The target is a GIY-YIG nuclease family protein from Clostridium: MGVYIIVNKTRSNDKELIIKIGCSKNIHNRFKQIKKSFIFNGIKDELEIMQVIRCNKYKIMEKHLHQIMHSKKLINKYGNEWFKTDEDFLNRALMRIDLNYYK

The starting binder is a 121-residue nanobody (VHH): DVQLVESGGGLVQAGGSLRLSCAASGFYVIFATVYWGRQAPGKGREWVSFIKGWNGSIAYASSVKGRFTISRDNAKNTLYLQMNNLKPEDTALYYCAKKHPSDGGPPRFSWGQGTQVTVSS

A model of the two together, with the target as the first chain:
Amino acid sequence: MGVYIIVNKTRSNDKELIIKIGCSKNIHNRFKQIKKSFIFNGIKDELEIMQVIRCNKYKIMEKHLHQIMHSKKLINKYGNEWFKTDEDFLNRALMRIDLNYYK
Amino acid sequence: DVQLVESGGGLVQAGGSLRLSCAASGFYVIFATVYWGRQAPGKGREWVSFIKGWNGSIAYASSVKGRFTISRDNAKNTLYLQMNNLKPEDTALYYCAKKHPSDGGPPRFSWGQGTQVTVSS
Repeated sequence: MGVYIIVNKTRSNDKELIIKIGCSKNIHNRFKQIKKSFIFNGIKDELEIMQVIRCNKYKIMEKHLHQIMHSKKLINKYGNEWFKTDEDFLNRALMRIDLNYYK
Repeated sequence: DVQLVESGGGLVQAGGSLRLSCAASGFYVIFATVYWGRQAPGKGREWVSFIKGWNGSIAYASSVKGRFTISRDNAKNTLYLQMNNLKPEDTALYYCAKKHPSDGGPPRFSWGQGTQVTVSS
């Protein structure tokens, strides 16, 4: 259980990351569902889990990360919870998360 | 407070295999350049392999290409080195290192204490 960050490898490069930030009790199963949804919609993009943050208060952590990432939110297309960012901004956002608070 | 803790070293016969681990804390391995390096007795340190950035760009020293494989588990914040077809010349103290972001000066690193690998003939 925890927060996951999925990267769209096909649409990302050295300067620009297309990512989804979500949470689940079972991240492995959730990732399989997301991949199946892409396949059913004919989207050939390659997805990968780039980071997992395990915690008990994962819904609260997800909400906090979404607030930090607000300015990077993608407005449509792949559904909710997708962001267009860069590696430096994402790193700084993750470093703002106090894991002790979300235990 | 960057920490790097290596494990998995030991004594192995030539032709054998070992898998080294490097547990990291105080930073996320996905966003750093992280290295495996080694130091044989009486010799200077040499780099072995590194992995860089979110997309995992990888490089190897020519002496280990095809035999060693670097990898990471970002969820566990851990770096690995799979070493196959080991040779006596691979005997060394193996350590992981994190390169700090450039500030225009000389490269700066944080290192682990290392784990000994000994390959008998």

The site combines target strands (Val7, Leu17, Met50, Gln51), a helical stretch (Glu87 to Met95) and a polar loop (Lys9, Ser12, Asn13, Asp14). In the binder's CDR1, Tyr28, Ile30 and Phe31 cover the largely hydrophobic surface around target Met50 and Leu94. In CDR2, Trp54 lies among strand, helix and loop residues, and Asn55 reaches the loop. Numbering is sequential along each chain, with no antibody scheme applied.

All the structures here are computed, and each outcome is an assessment of a predicted interface rather than a measurement. Each variant is compared with its parent, the best design up to that point.

## Variant 1: positions 30 and 31

Ile30→Met with Phe31→Asn ranks lower than the starting design. In the parent, both residues touch target Met50, and Phe31 also rests against target Glu87, Leu90, Asn91 and Leu94. The variant cannot be placed reliably on the target, so its contacts are unknown. A small polar amide is plausibly a poor replacement for a ring among leucines, though this pair does not separate the two substitutions.

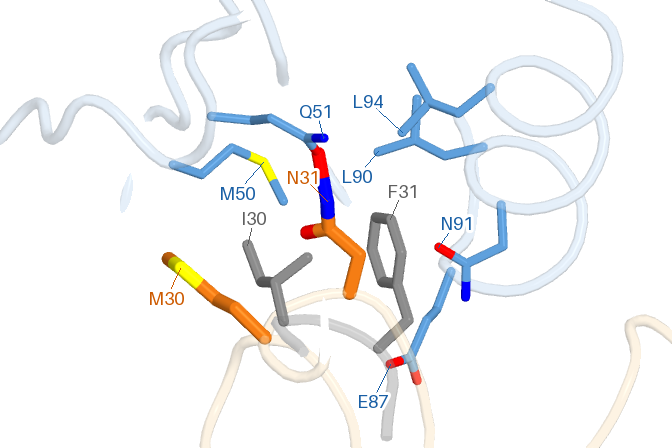
Ile30→Met and Phe31→Asn near target Met50, Leu90 and Leu94, with old side chains in gray, new ones in orange and target residues in blue. Here and below, any dashes link polar atoms that lie close in one sampled model; a bond that most other predictions lack is treated as absent in the text.

## Variant 2: positions 28 and 31

With Tyr28→Lys and Phe31→His, the nanobody is expected to be a weaker binder. The parent's Tyr28 lies against target Gln51, Leu94 and Met95, extending the patch that Phe31 covers. No dependable binding geometry emerges for the variant. Bringing a charge and a more polar ring to this greasy surface probably costs packing, but either change could be responsible.

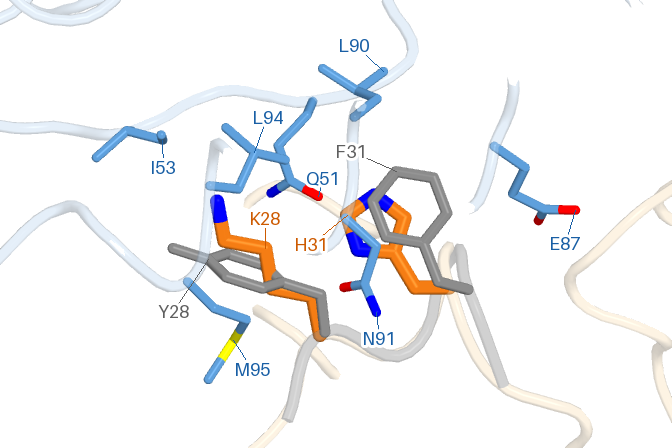
Tyr28→Lys and Phe31→His, overlaid on the parent's pose, beside target Gln51, Leu90, Leu94 and Met95.

## Variant 3: position 54

Trp54→Tyr alone lowers the ranking. The tryptophan spans target Val7, Lys9, Ser12, Asn13, Leu17, Met50 and Glu87, and its backbone hydrogen-bonds to that glutamate. With tyrosine, the placement of the binder becomes uncertain. The likely lesson is that aromatic character is not enough, since a single ring covers less surface than an indole.

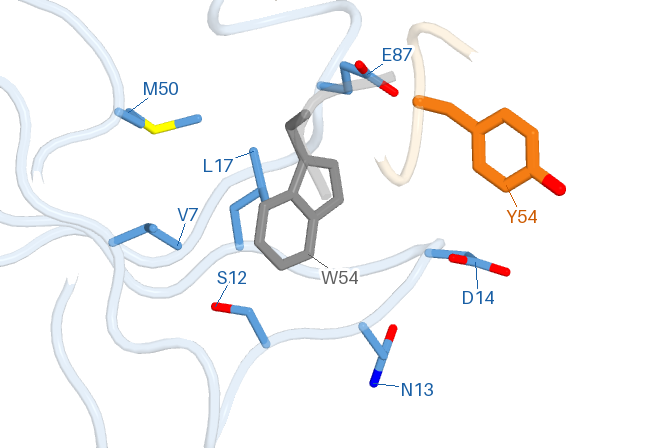
Trp54→Tyr, superimposed on the parent's pose, among target Val7, Leu17, Met50 and Glu87.

## Variant 4: position 31

Phe31→Asn, now by itself, is expected to give a weaker binder. The phenyl ring that linked target Met50 to the helix is gone, and the prediction settles on no trustworthy arrangement. This substitution is therefore enough to hurt without Ile30→Met, presumably because asparagine offers little nonpolar surface and is costly to remove from water.

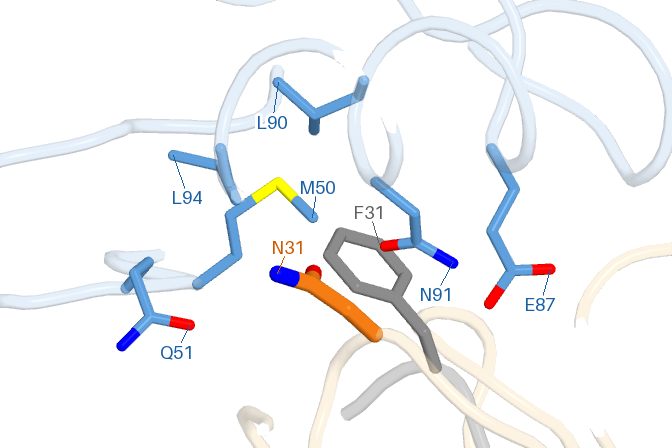
Phe31→Asn with target Met50, Glu87, Leu90, Asn91 and Leu94.

## Variant 5: positions 26 and 55

The combination of Gly26→Ala and Asn55→Asp ranks below the parent. Beforehand, Gly26 only grazes target Met95, while Asn55 hydrogen-bonds to target Asp14. The new complex is too uncertain to read contacts from. Repulsion between two aspartates is a reasonable guess, although a contribution from the alanine cannot be excluded.

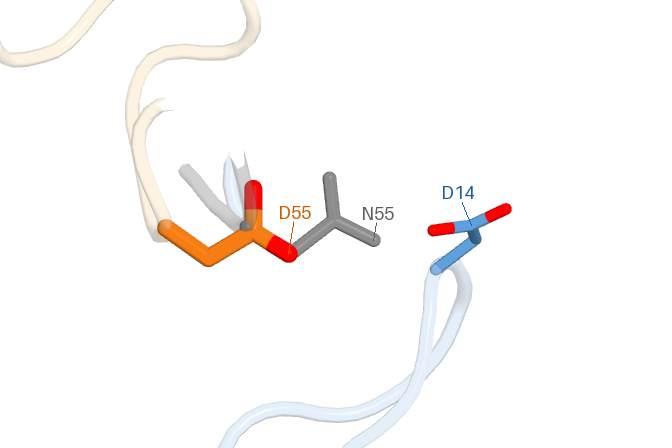
Asn55→Asp beside target Asp14.

## Variant 6: positions 31 and 54

Pairing Phe31→Asn with Trp54→Gly yields what is expected to be a weaker binder. Both parent rings contact target Met50 and Glu87, and without them the nanobody has no well-defined position. Glycine leaves nothing to fill the indole's space, but its own cost is unclear because Phe31→Asn is already unfavorable.

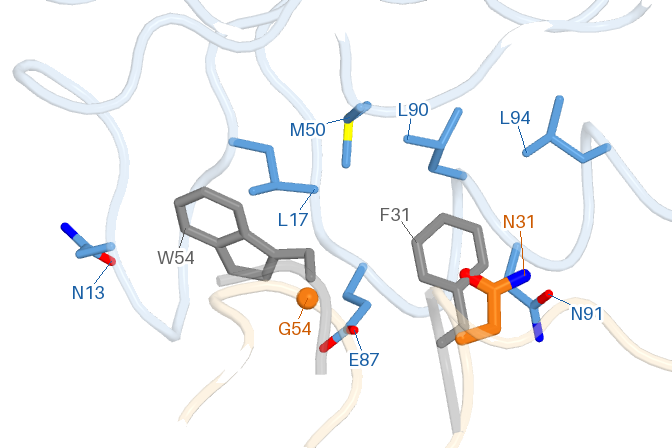
Phe31→Asn and Trp54→Gly, laid over the parent's pose, with target Leu17, Met50, Glu87 and Leu90.

## Variant 7: position 55

Asn55→Arg ranks far higher than the parent. Where asparagine made a hydrogen bond to target Asp14, arginine forms a salt bridge with it and also hydrogen-bonds to the backbone of target Ser12. A long side chain ending in a positive group with several donors seems well matched to a loop offering both a carboxylate and a backbone carbonyl. Arg55 is carried forward in the new parent.

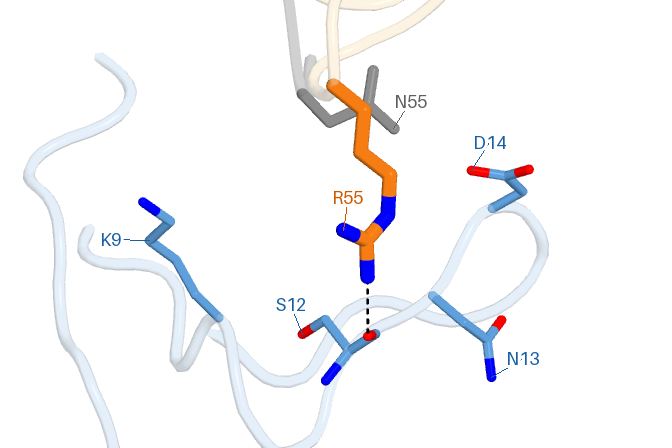
Asn55→Arg next to target Lys9, Ser12, Asn13 and Asp14.

## Variant 8: positions 28 and 55

Tyr28→Leu together with Arg55→Glu is expected to make a far weaker binder. In this parent, Tyr28 contacts target Gln51, Leu94 and Met95 and makes a backbone hydrogen bond to target Asn91, while Arg55 holds the loop. The variant has no reliable docked position. Glutamate would put a negative charge near target Asp14, as in variant 5, and leucine may cover less than tyrosine does. Their shares of the loss are unresolved.

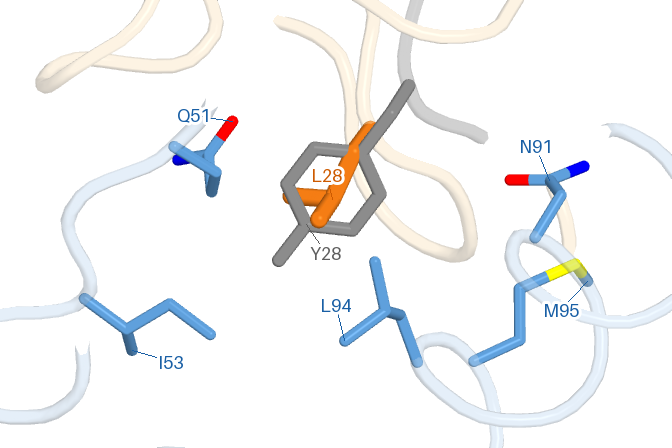
Tyr28→Leu with target Gln51, Ile53, Asn91, Leu94 and Met95.

## Variant 9: positions 26 and 54

Gly26→Ala plus Trp54→Tyr ranks lower. Alanine, like glycine, hardly reaches target Met95. Tyr54 keeps target Val7, Met50 and the backbone hydrogen bond to Glu87, and adds a hydrogen bond to target Glu48. However, it gives up packing against target Lys9, Leu17 and Glu87, and binder Ile30 loses its contact with Met50. The added polar bond apparently does not repay the lost packing.

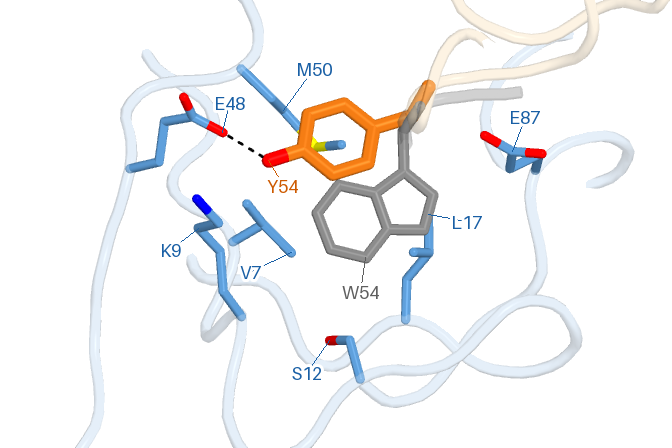
Trp54→Tyr among target Val7, Lys9, Leu17, Glu48, Met50 and Glu87.

## Variant 10: positions 26 and 31

With Gly26→Val and Phe31→Leu, the design is expected to be a stronger binder. Valine sits against target Met95, which glycine only brushed. Leu31 no longer reaches target Leu94, but retains Met50, Glu87, Leu90 and Asn91, and its backbone gains a hydrogen bond to Asn91. A smaller hydrophobic side chain may let the main chain settle closer to the helix. Neither substitution is tested alone, and both pass into the new parent.

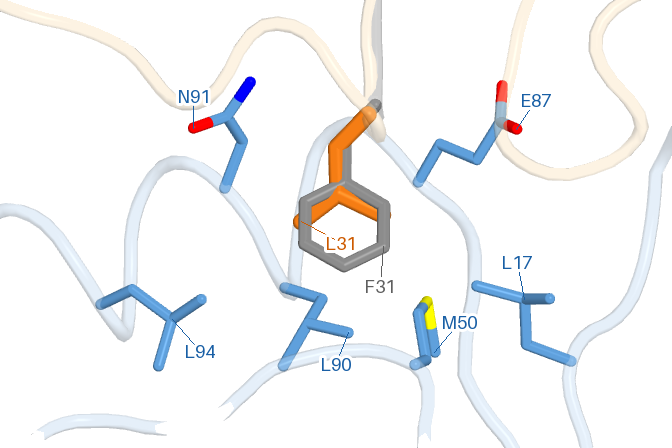
Phe31→Leu with target Met50, Glu87, Leu90, Asn91 and Leu94.

## Variant 11: positions 26, 29 and 30

Val26→Gly, Val29→Ile and Ile30→Val together rank higher. Position 26 returns to a glancing contact with target Met95, position 29 has no consistent target contact before or after, and Val30 touches target Met50 as isoleucine did. These contacts do not explain the gain, though they suggest that the packing by Val26 is dispensable. All three substitutions are kept.

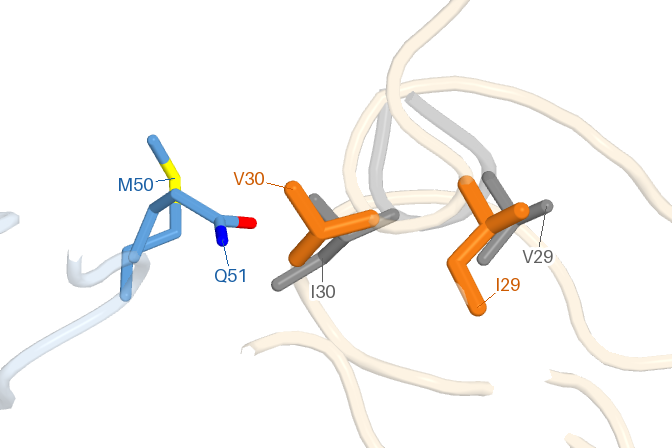
Val29→Ile and Ile30→Val, shown with target Met50 and Gln51.

## Variant 12: positions 53 and 101

Gly53→His in CDR2 with Pro101→Arg in CDR3 is expected to produce a weaker binder. His53 packs against and hydrogen-bonds to target Glu87, which glycine scarcely met. Arg101 preserves proline's contact with target Asp88 and adds a salt bridge, and binder Asn74 gains a hydrogen bond to the backbone of target Met50. Against that, Leu31 loses its backbone bond to target Asn91. Bulkier residues may be disturbing how CDR1 sits, and replacing glycine or proline can also change a loop's preferred shape.

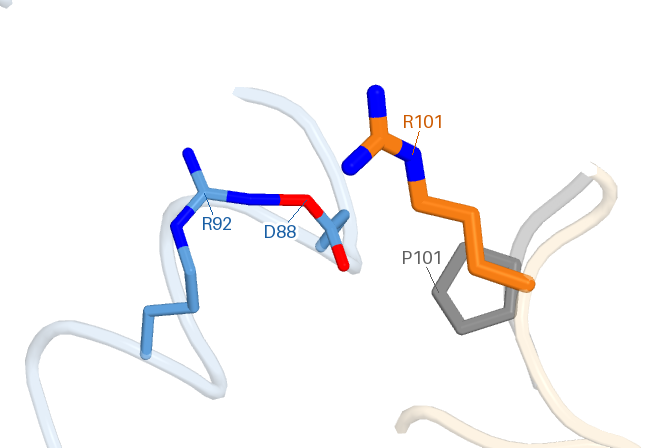
Pro101→Arg beside target Asp88 and Arg92.

## Variant 13: positions 27 and 31

Phe27→Asn combined with Leu31→Tyr ranks far lower. Position 27 is marginal to the interface in either form. Tyr31 keeps target Met50 and Leu90 but loses Glu87 and Asn91, including the backbone hydrogen bond. Binder Tyr28 also lets go of target Gln51, Asn91 and Met95, while Pro101 picks up target Asn91, Arg92 and Met95. This looks like a shift across the helix, perhaps because the tyrosine fits poorly or because Phe27 was supporting CDR1 from within.

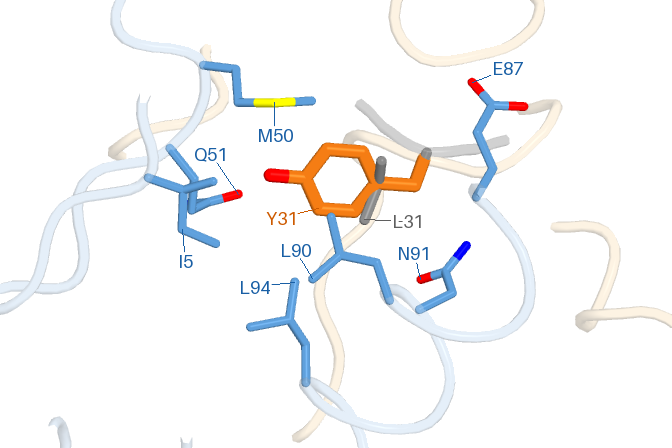
Leu31→Tyr among target Met50, Glu87, Leu90, Asn91 and Leu94.

## Variant 14: position 54

Trp54→Tyr, alone on the current parent, is expected to be a weaker binder. Tyrosine holds on to target Val7, Lys9, Leu17 and Met50, keeps the backbone bond to Glu87 and hydrogen-bonds to Glu48. It loses tryptophan's packing with target Ser12 and Glu87, along with the hydrogen bond to the backbone of target Asn13. Binder Arg55 now touches Asn13, but framework Asn74 loses its backbone bond to target Gln51. As in variant 3, the broader indole appears to suit this space better.

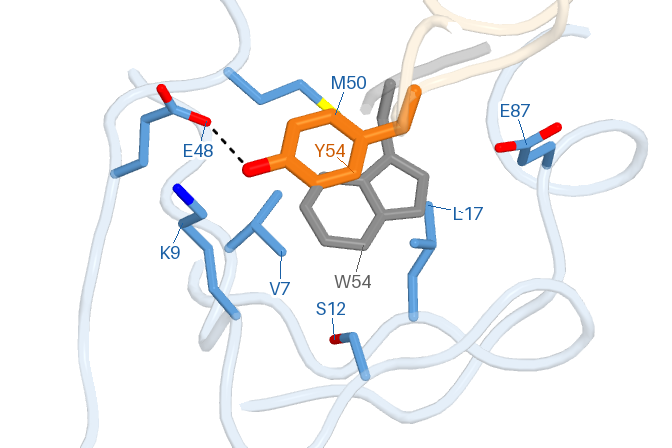
Trp54→Tyr with target Val7, Lys9, Ser12, Leu17, Glu48 and Met50.

## Variant 15: positions 30, 32 and 54

Val30→Phe, Ala32→Arg and Trp54→Tyr send the ranking far lower. Phe30 extends beyond target Met50 to Gln51 and Leu94, and Arg32 forms a salt bridge with target Asp88 while leaning on Asn91. Meanwhile, packing at position 54 shrinks to target Val7, Leu17 and Met50. Binder Tyr28 loses target Gln51, and Leu31 loses both target Met50 and its backbone bond to Asn91. Tyr54 is unfavorable by itself, and the larger CDR1 residues may add to the damage by displacing their neighbors.

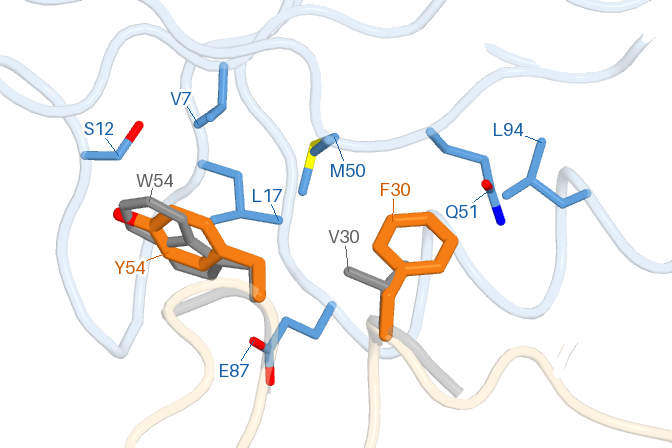
Val30→Phe and Trp54→Tyr near target Val7, Leu17, Met50, Gln51 and Leu94.

## Variant 16: position 32

Ala32→Ser ranks about level with the parent. Serine hydrogen-bonds to target Asn91, which alanine only skims. The new bond may simply replace one that each partner could make with water, leaving little net change. The parent keeps Ala32.

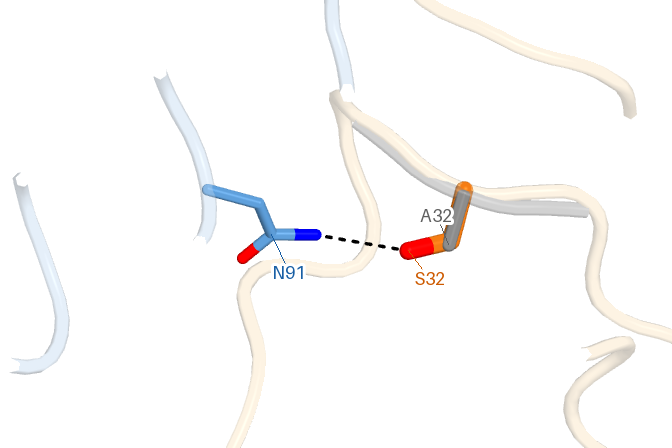
Ala32→Ser beside target Asn91.

## The overall best and what the target favors

The highest-ranked design is variant 11: DVQLVESGGGLVQAGGSLRLSCAASGFYIVLATVYWGRQAPGKGREWVSFIKGWRGSIAYASSVKGRFTISRDNAKNTLYLQMNNLKPEDTALYYCAKKHPSDGGPPRFSWGQGTQVTVSS

It differs from the start by Val29→Ile, Ile30→Val, Phe31→Leu and Asn55→Arg. Its interface is confidently predicted, and it is expected to be a far stronger binder than the starting nanobody.

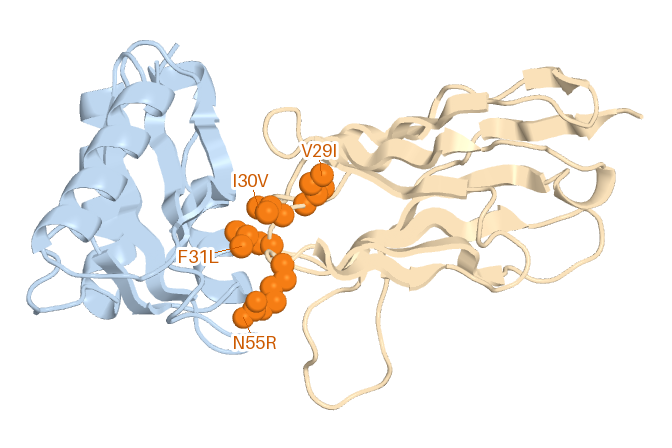
The whole final complex, with the target in pale blue, the binder in pale orange and the side chains that differ from the start as orange spheres.

In CDR2, the predictions favor tryptophan at 54, covering target Val7, Leu17 and Met50 while reaching both loop and helix. Beside it they favor arginine at 55, pairing with target Asp14 and the Ser12 backbone, the only gain traced to a single substitution.

In CDR1, the preferred arrangement has aromatic Tyr28 against target Gln51, Ile53, Leu94 and Met95, a modest aliphatic residue at 30 on target Met50, and leucine at 31 between Met50 and the helix. The backbones of binder residues 28 and 31 both hydrogen-bond to target Asn91. Framework Asn74 and CDR3 Pro101 add contacts with target Gln51 and Asp88, respectively.

The predictions disfavor a smaller residue at 54 and asparagine at 31. On the less direct evidence of combined substitutions, they also disfavor other polar residues at 31, acids at 55, replacing Tyr28, and extra bulk at 30, 32, 53 or 101. Across these variants, new hydrogen bonds and salt bridges do not raise the ranking when they come with the loss of Trp54 or of CDR1's backbone bonds to target Asn91.